Interviewer: A methionine sits on a helix of our target, a PrtN family pyocin activator from Pseudomonadota, and both helices of a 74-residue minibinder lean against it.

The target sequence is: MNTNFALLARFESPTINLKDVTEEFFGIRINTAMMKIKAKEFPVPTFKLMAEQRCPTFIKVEDLAAYIDKQHAEAKAEWQSVNGC

The starting binder is: HSSEELQELIREAKEVKEDYQKLYALYHYFKAKAKKAGGKKKENLKLIIEQAKEYMAEDKKRLAEIIEEIIALQ

Modelled complex:
């Protein structure tokens, strides 16, 4: 089962409200995530459906899945380097 | 009972304090950028600074509320 399919099954949508994932996946609260986005420090593309300050910020499941896979690949390569694999 | 509630409040207080510290760093990052900017870029940065201050105030308020709840459980 690939990451994209697993996330789609969990969230039951191709889009995710950023506030629902910031603490679990990124270890930060939503307000800090919003400031990091403005500072160009957030690692996943974000978007709003409307140009309103109170409009929720979203991410695409496919972009979250790609980020997870990238972080895993980098961590696995480093783990293998240390353990001689 | 109150033991589990106390532990949860203490954990949240730590998280809110850490969040405040991150917002404080970002607030100063944007202040420094605004000092070097002019025109419309400076005005946009001032709006971002005000938002950061609002978020910091939210964390301060939540921390104060948590502390009051902890005292009430003691």
């Amino acid at each position: 089962m690939n990451t994209n399919f697993a996330l789609l099954a969990r969230f039951e949508s191709p889009t995710i409200n950023l506030k629902d994932v910031t603490e679990e996946f990124f270890g930060i609260r939503i307000n800090t995530a919003m400031m990091k986005i403005k500072a160009k420090e957030f690692p996943v593309p974000t978007f709003k459906l409307m140009a309103e300050q109170r409009c929720p910020t979203f991410i695409k499941v496919e972009d979250l899945a790609a980020y997870i896979d990238k972080q895993h690949a980098e961590a696995k390569a480093e783990w293998q380097s240390v353990n001689g694999c | 009972h109150s033991s589990e509630e106390l532990q949860e409040l203490i954990r949240e207080a730590k998280e809110v304090k850490e969040d405040y510290q991150k917002l404080y760093a970002l607030y100063h990052y944007f202040k420094a950028k605004a000092k070097k900017a002019g025109g419309k870029k400076k005005e946009n940065l001032k709006l971002i600074i005000e938002q950061a201050k609002e978020y910091m105030a939210e964390d301060k308020k939540r921390l104060a509320e948590i502390i009051e709840e902890i005292i009430a459980l003691q």

What are your answers based on?

Designer: Every structure and binding effect here is computed, not measured. Each variant is compared with the reference, the best design so far, beginning with that starting binder.

Interviewer: True or false: with p.Tyr29Lys, the binder no longer binds as well as the reference.

Designer: True, it is predicted to bind less well. Binder Tyr29, on the first helix, rests against target Ala39. With lysine there is no reliable pose, perhaps because this design needs the ring's packing.

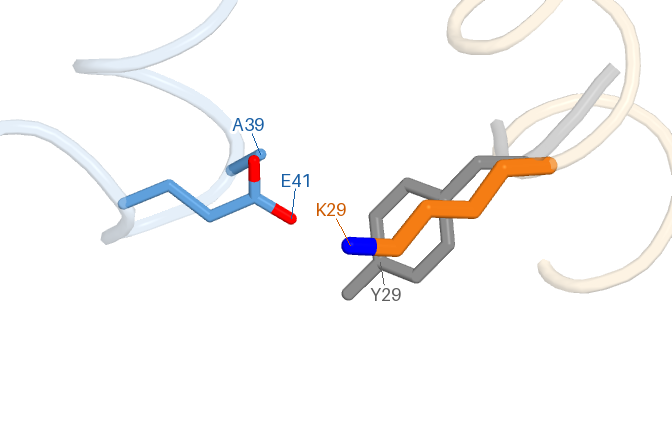
p.Tyr29Lys laid onto the earlier pose by target Ala39 and Glu41, with the old side chain gray, the new one orange and target residues blue. Each close-up shows one of several predicted models, with close polar atoms joined by dashes; only those that persist from model to model count as bonds in the text.

Interviewer: Were the binder to carry p.Val16Tyr, how would it fare?

Designer: Likely worse than the reference. Val16, on the first helix, only grazes target Arg29. Tyrosine leaves the placement uncertain, and may be too bulky beside that loop.

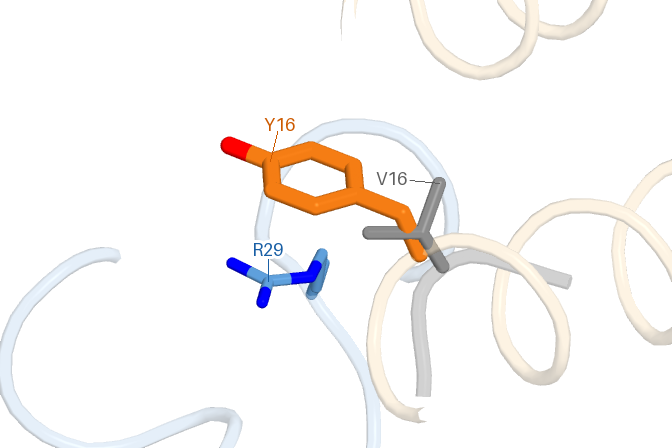
p.Val16Tyr beside target Arg29.

Interviewer: What is the joint impact of p.Asp19Lys, p.Leu26Gln and p.Tyr55Thr?

Designer: Predicted binding strength decreases, with no dependable pose. Binder Asp19 lies against target Arg29 and hydrogen-bonds to Thr32, while binder Leu26 and Tyr55 flank the methionine, Met35. Lysine could repel the arginine, and the polar replacements offer Met35 less nonpolar surface, but these effects can't be separated.

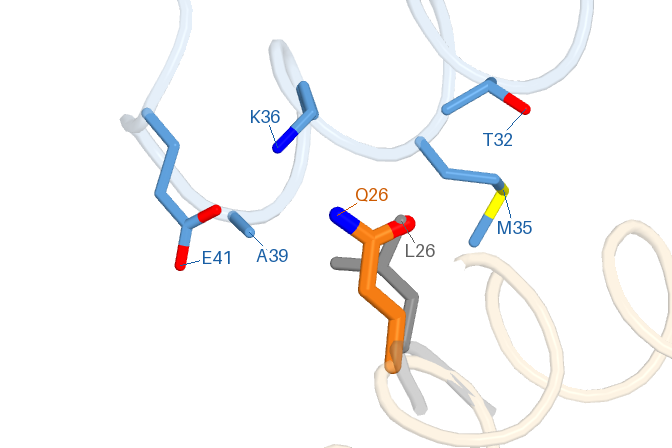
p.Leu26Gln laid onto the earlier pose among target Thr32, Met35, Lys36, Ala39 and Glu41.

Interviewer: Is p.Glu15Ile worth pursuing?

Designer: Not on this reference, where it is expected to bind worse. Binder Glu15 sits near target Glu23, so isoleucine removes a pairing of like charges. Yet no convincing complex emerges, and the contacts don't explain why.

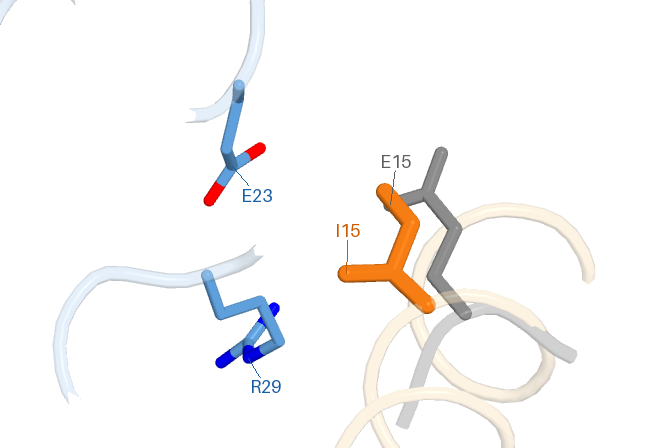
p.Glu15Ile laid onto the earlier pose near target Glu23 and Arg29.

Interviewer: Does p.Tyr29Val damage binding?

Designer: It does; modelled binding suffers and the pose is uncertain. Valine is nonpolar but may be too short to replace the ring against target Ala39.

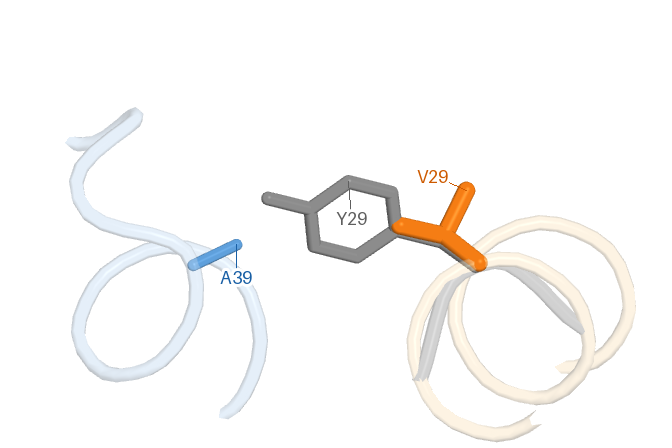
p.Tyr29Val near target Ala39.

Interviewer: Evaluate p.Ala25Val with p.Gln51Met: better, worse or equivalent?

Designer: A worse binder, by prediction. Binder Ala25 has no consistent target contact, and Gln51, on the second helix, just brushes target Gln53. Such sparse contacts don't explain the loss of a reliable pose.

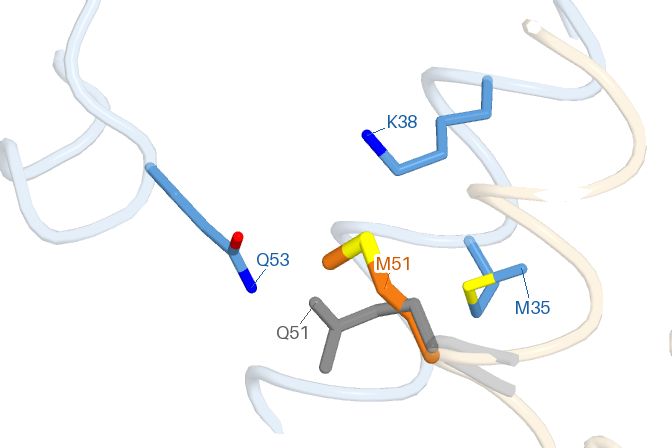
p.Gln51Met laid onto the earlier pose near target Met35, Lys38 and Gln53.

Interviewer: True or false: with p.Glu15Ile, p.Lys22Glu and p.Phe30Gln, the binder falls behind the reference.

Designer: False; it is predicted to bind better, and becomes the reference. Binder Ile15 packs against target Glu23, where there was a like charge. Lys22 hydrogen-bonded to the backbone of target Gly27; Glu22 instead forms a salt bridge with Lys36, still touching Ile28. Gln30 gives up the phenylalanine's packing against target Met35, Lys38 and Ala39.

Elsewhere, binder Asp19 gains a hydrogen bond to the backbone of target Arg29, Tyr29 shifts from Ala39 to Glu41, and Glu58 loses its hydrogen bond to Asn31. Better charge matching plausibly helps, though no single change earns the credit, and Ile15 alone fared worse.

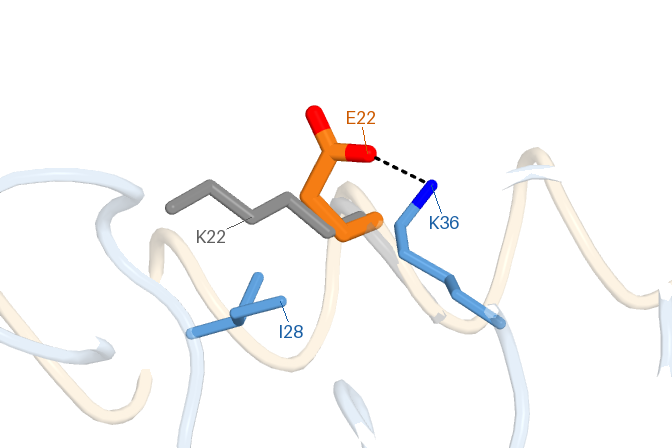
p.Lys22Glu by target Ile28 and Lys36, with the old binder laid onto the new pose.

Interviewer: How would it fare carrying p.Glu22Met and p.Tyr29Lys?

Designer: Likely worse than the reference. Binder Met22 keeps touching target Ile28 but loses the salt bridge to Lys36, and Ile48 leaves Ala39. Binder Lys29 gains a salt bridge to Glu41 and Gln30 a hydrogen bond to it, which apparently don't compensate.

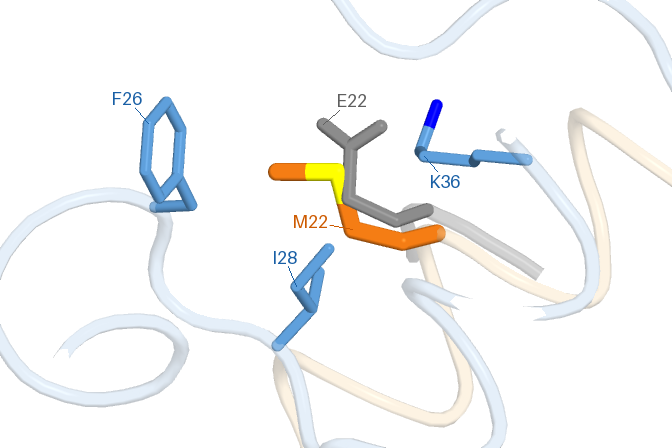
p.Glu22Met near target Phe26, Ile28 and Lys36.

Interviewer: Identify the impact of p.Asp19Ser, p.Ile48Val and p.Tyr55Arg.

Designer: Computed binding strength decreases sharply, and no pose is trustworthy. Serine may not reproduce Asp19's hydrogen bonds to target Arg29 and Thr32, valine has less reach toward Ala39, and arginine brings charge beside Met35. Any of these could contribute.

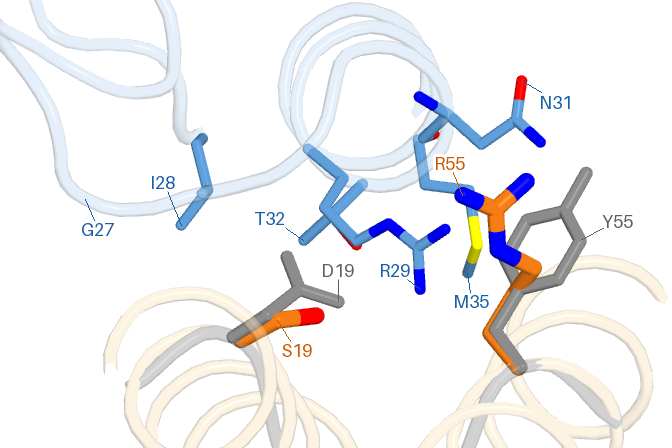
p.Asp19Ser and p.Tyr55Arg laid onto the earlier pose by target Gly27, Ile28, Arg29, Asn31, Thr32 and Met35.

Interviewer: Is p.Gln30Arg with p.Tyr55Phe worth pursuing?

Designer: No, it is predicted to bind worse, with an unsettled pose. Binder Gln30 only skims target Ala39 and Glu41, and phenylalanine keeps the ring that Tyr55 lays against Asn31 and Met35. The contacts offer no clear cause.

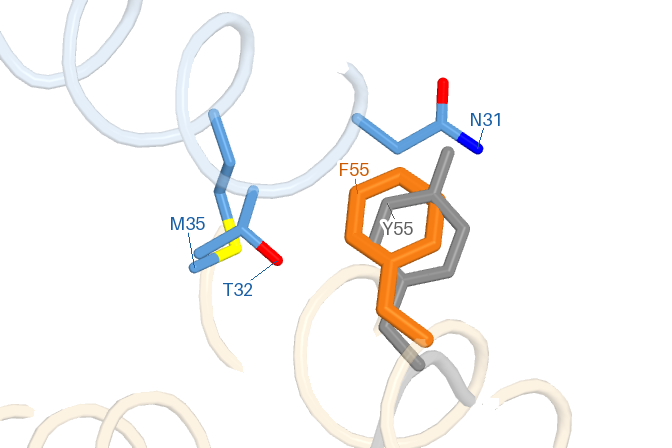
p.Tyr55Phe near target Asn31, Thr32 and Met35.

Interviewer: Assess whether p.Gln51Trp damages binding.

Designer: It does, according to the prediction. In this reference, binder Gln51 lies against target Met35. Tryptophan yields no credible placement, possibly because it crowds that spot.

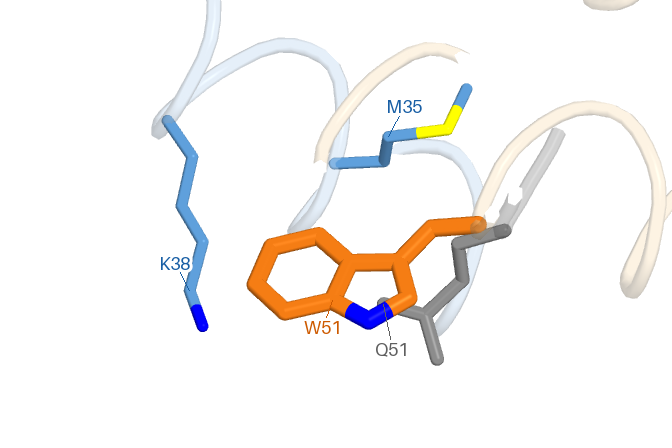
p.Gln51Trp near target Met35 and Lys38.

Interviewer: Is p.Glu22Arg better, worse or equivalent?

Designer: A far worse binder in the prediction, without a reliable pose. It replaces the acid paired with target Lys36 by a positive charge, probably turning attraction into repulsion. The starting binder accommodates lysine here, but with different contacts.

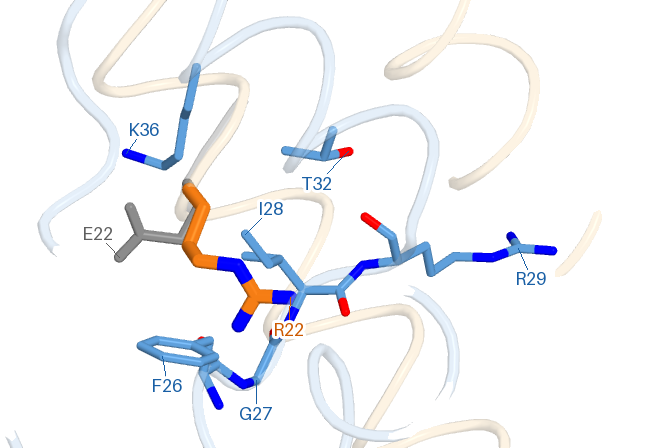
p.Glu22Arg laid onto the earlier pose among target Phe26, Gly27, Ile28, Arg29, Thr32 and Lys36.

Interviewer: True or false: with p.Glu18Asn and p.Tyr55Leu, it binds less well than the reference.

Designer: False; it is predicted to bind far better, and both changes carry forward. Binder Glu18 hardly reaches target Gly27, whereas Asn18 hydrogen-bonds to its backbone. An amide can donate a hydrogen bond, which a carboxylate cannot. Leu55 keeps the tyrosine's contacts with target Asn31 and Met35, perhaps fitting more compactly. Binder Asp19 also settles against Thr32, while Glu22 loses its packing against Lys36 but keeps the salt bridge. Either change, or both, could drive the gain.

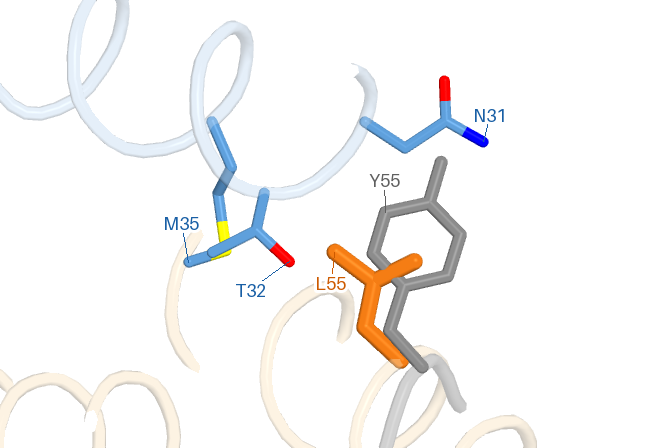
p.Tyr55Leu by target Asn31, Thr32 and Met35.

Interviewer: What if it carried p.Asp19Trp, p.Glu22Gly and p.Ile48Gln?

Designer: Likely far worse than the reference, with no clear pose. Tryptophan removes the acid bonded to target Arg29 and Thr32. Glycine cannot pair with Lys36 and tends to weaken helices, and glutamine puts a polar group by Ala39. The blame can't be divided.

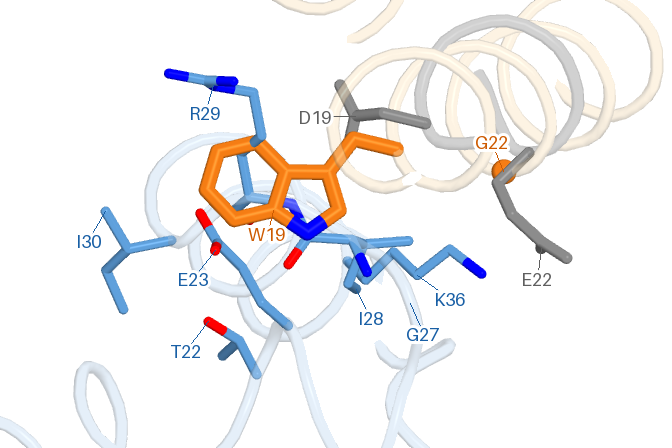
p.Asp19Trp and p.Glu22Gly laid onto the earlier pose near target Thr22, Glu23, Gly27, Ile28, Arg29, Ile30 and Lys36.

Interviewer: What is the impact of p.Tyr29Lys on this reference?

Designer: Predicted binding strength increases, making this the new reference. Binder Tyr29 rests against target Glu41; lysine keeps that contact and adds a salt bridge. Binder Lys33 also pairs with Glu41, Leu26 gains contact with Lys36, and Gln30 with Ala39.

Context seems to matter. In the starting binder, position 29 lies against Ala39 instead, and the other earlier lysine variant also gives up Glu22.

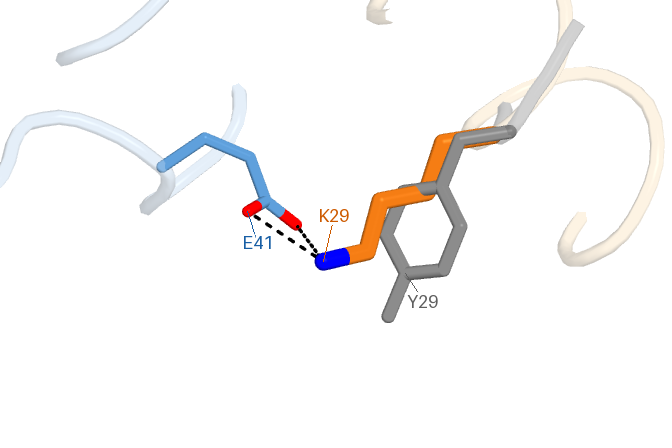
p.Tyr29Lys beside target Glu41.

Interviewer: Is a variant with p.Asn18Glu, p.Leu23Asn and p.Lys29Tyr worth pursuing?

Designer: No, it is expected to bind far worse, and its placement is uncertain. It takes away the amide bonded to target Gly27 and the lysine paired with Glu41, and swaps the leucine against Thr32 for a polar residue. The losses may add up.

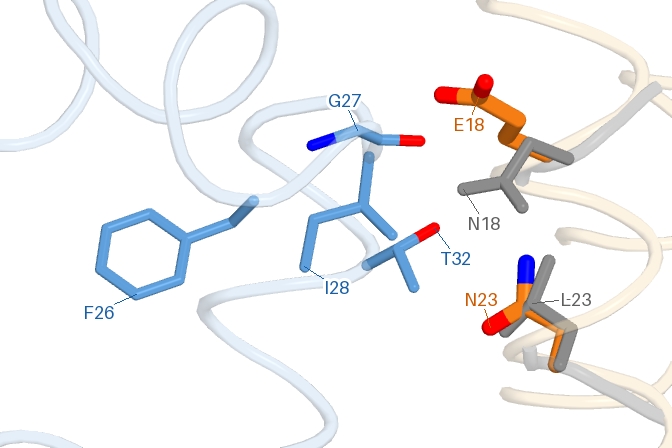
p.Asn18Glu and p.Leu23Asn laid onto the earlier pose near target Phe26, Gly27, Ile28 and Thr32.

Interviewer: Do p.Ile15Ser and p.Glu58Arg together damage binding?

Designer: They do; computed binding suffers. Binder Ser15 scarcely meets target Glu23, where isoleucine packed. Glu58 grazed target Arg29, but Arg58 finds no lasting partner, and neighbouring Asp59 loses its salt bridge to Arg29. Lost packing and added positive charge are both plausible causes.

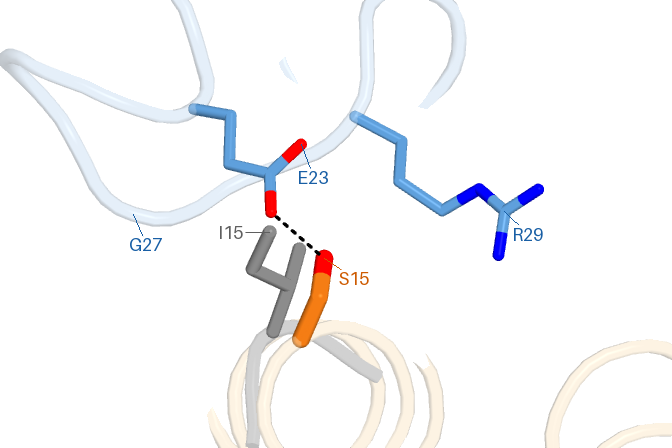
p.Ile15Ser near target Glu23, Gly27 and Arg29.

Interviewer: Evaluate p.Arg11Met, p.Asp19Tyr and p.Glu22Tyr together.

Designer: A far worse binder by prediction, and in a different pose. Binder Arg11 brushed target Glu23, while Met11 lies against Ala9. Tyr19 contacts target Pro14 and hydrogen-bonds to Thr15, and Tyr22 grazes Leu49 and Met50. The salt bridges from Asp19 to Arg29 and Glu22 to Lys36 are gone, suggesting those acids help hold the binder in place.

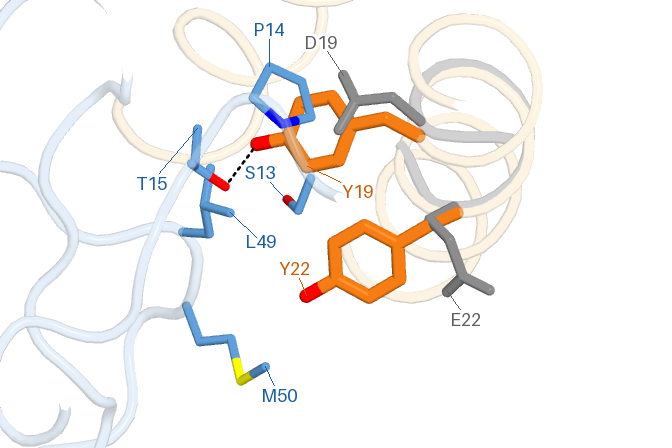
p.Asp19Tyr and p.Glu22Tyr near target Ser13, Pro14, Thr15, Leu49 and Met50, with the old binder laid onto the new pose.

Interviewer: True or false: with p.Ala32Glu, it no longer binds as well as the reference.

Designer: False; it is predicted to bind about as well, and the reference stays. Neither side chain at this first-helix position makes steady target contact, which probably explains the indifference.

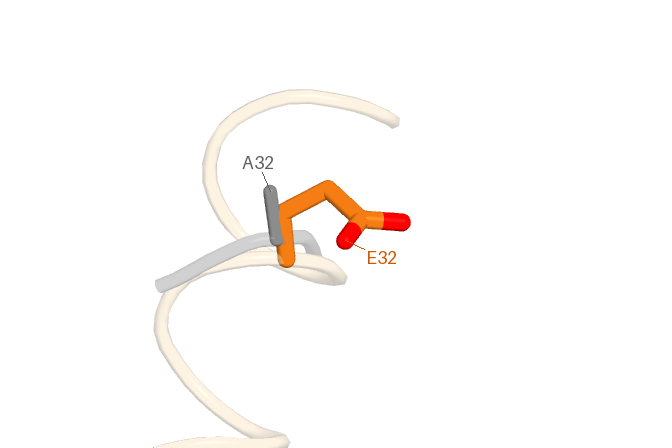
p.Ala32Glu, with no target residue close enough to be drawn.

Interviewer: Which design comes out best overall?

Designer: The one carrying p.Glu15Ile, p.Glu18Asn, p.Lys22Glu, p.Tyr29Lys, p.Phe30Gln and p.Tyr55Leu. It is predicted to bind far better than the start, with a confidently modelled interface.

Its sequence is: HSSEELQELIREAKIVKNDYQELYALYHKQKAKAKKAGGKKKENLKLIIEQAKELMAEDKKRLAEIIEEIIALQ

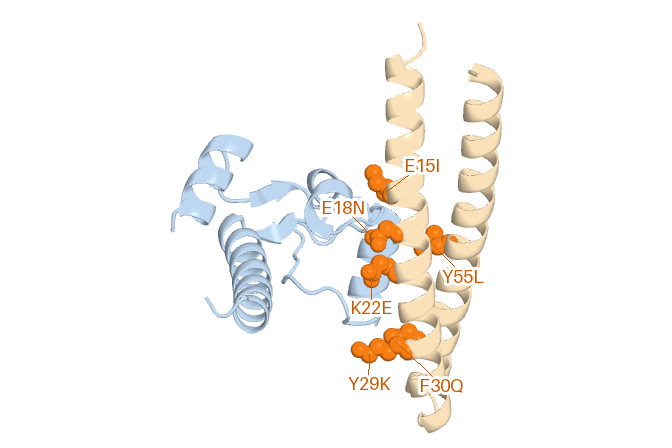
The final complex, with the target pale blue, the binder pale orange and side chains that differ from the start as orange spheres.

Interviewer: So what does this target want from a binder?

Designer: The predictions favor moderately sized side chains around target Met35, supplied by binder Leu26, Ile48, Gln51 and Leu55, with Leu23 against Thr32 and Ile15 against Glu23. Along the target's loop, they favor short polar residues: Asn18 for the backbone of Gly27, and Asp19 for Arg29 and Thr32. They also favor matched charges, with binder Asp19 and Asp59 at target Arg29, Glu22 at Lys36, and Lys29 and Lys33 at Glu41.

They disfavor bulky rings at binder positions 16 and 51, arginine at 22, and every variant that replaces Asp19, although that residue never changes alone. Several preferences rest on combined changes, and Ile15 and Lys29 are favored only in the company of other changes.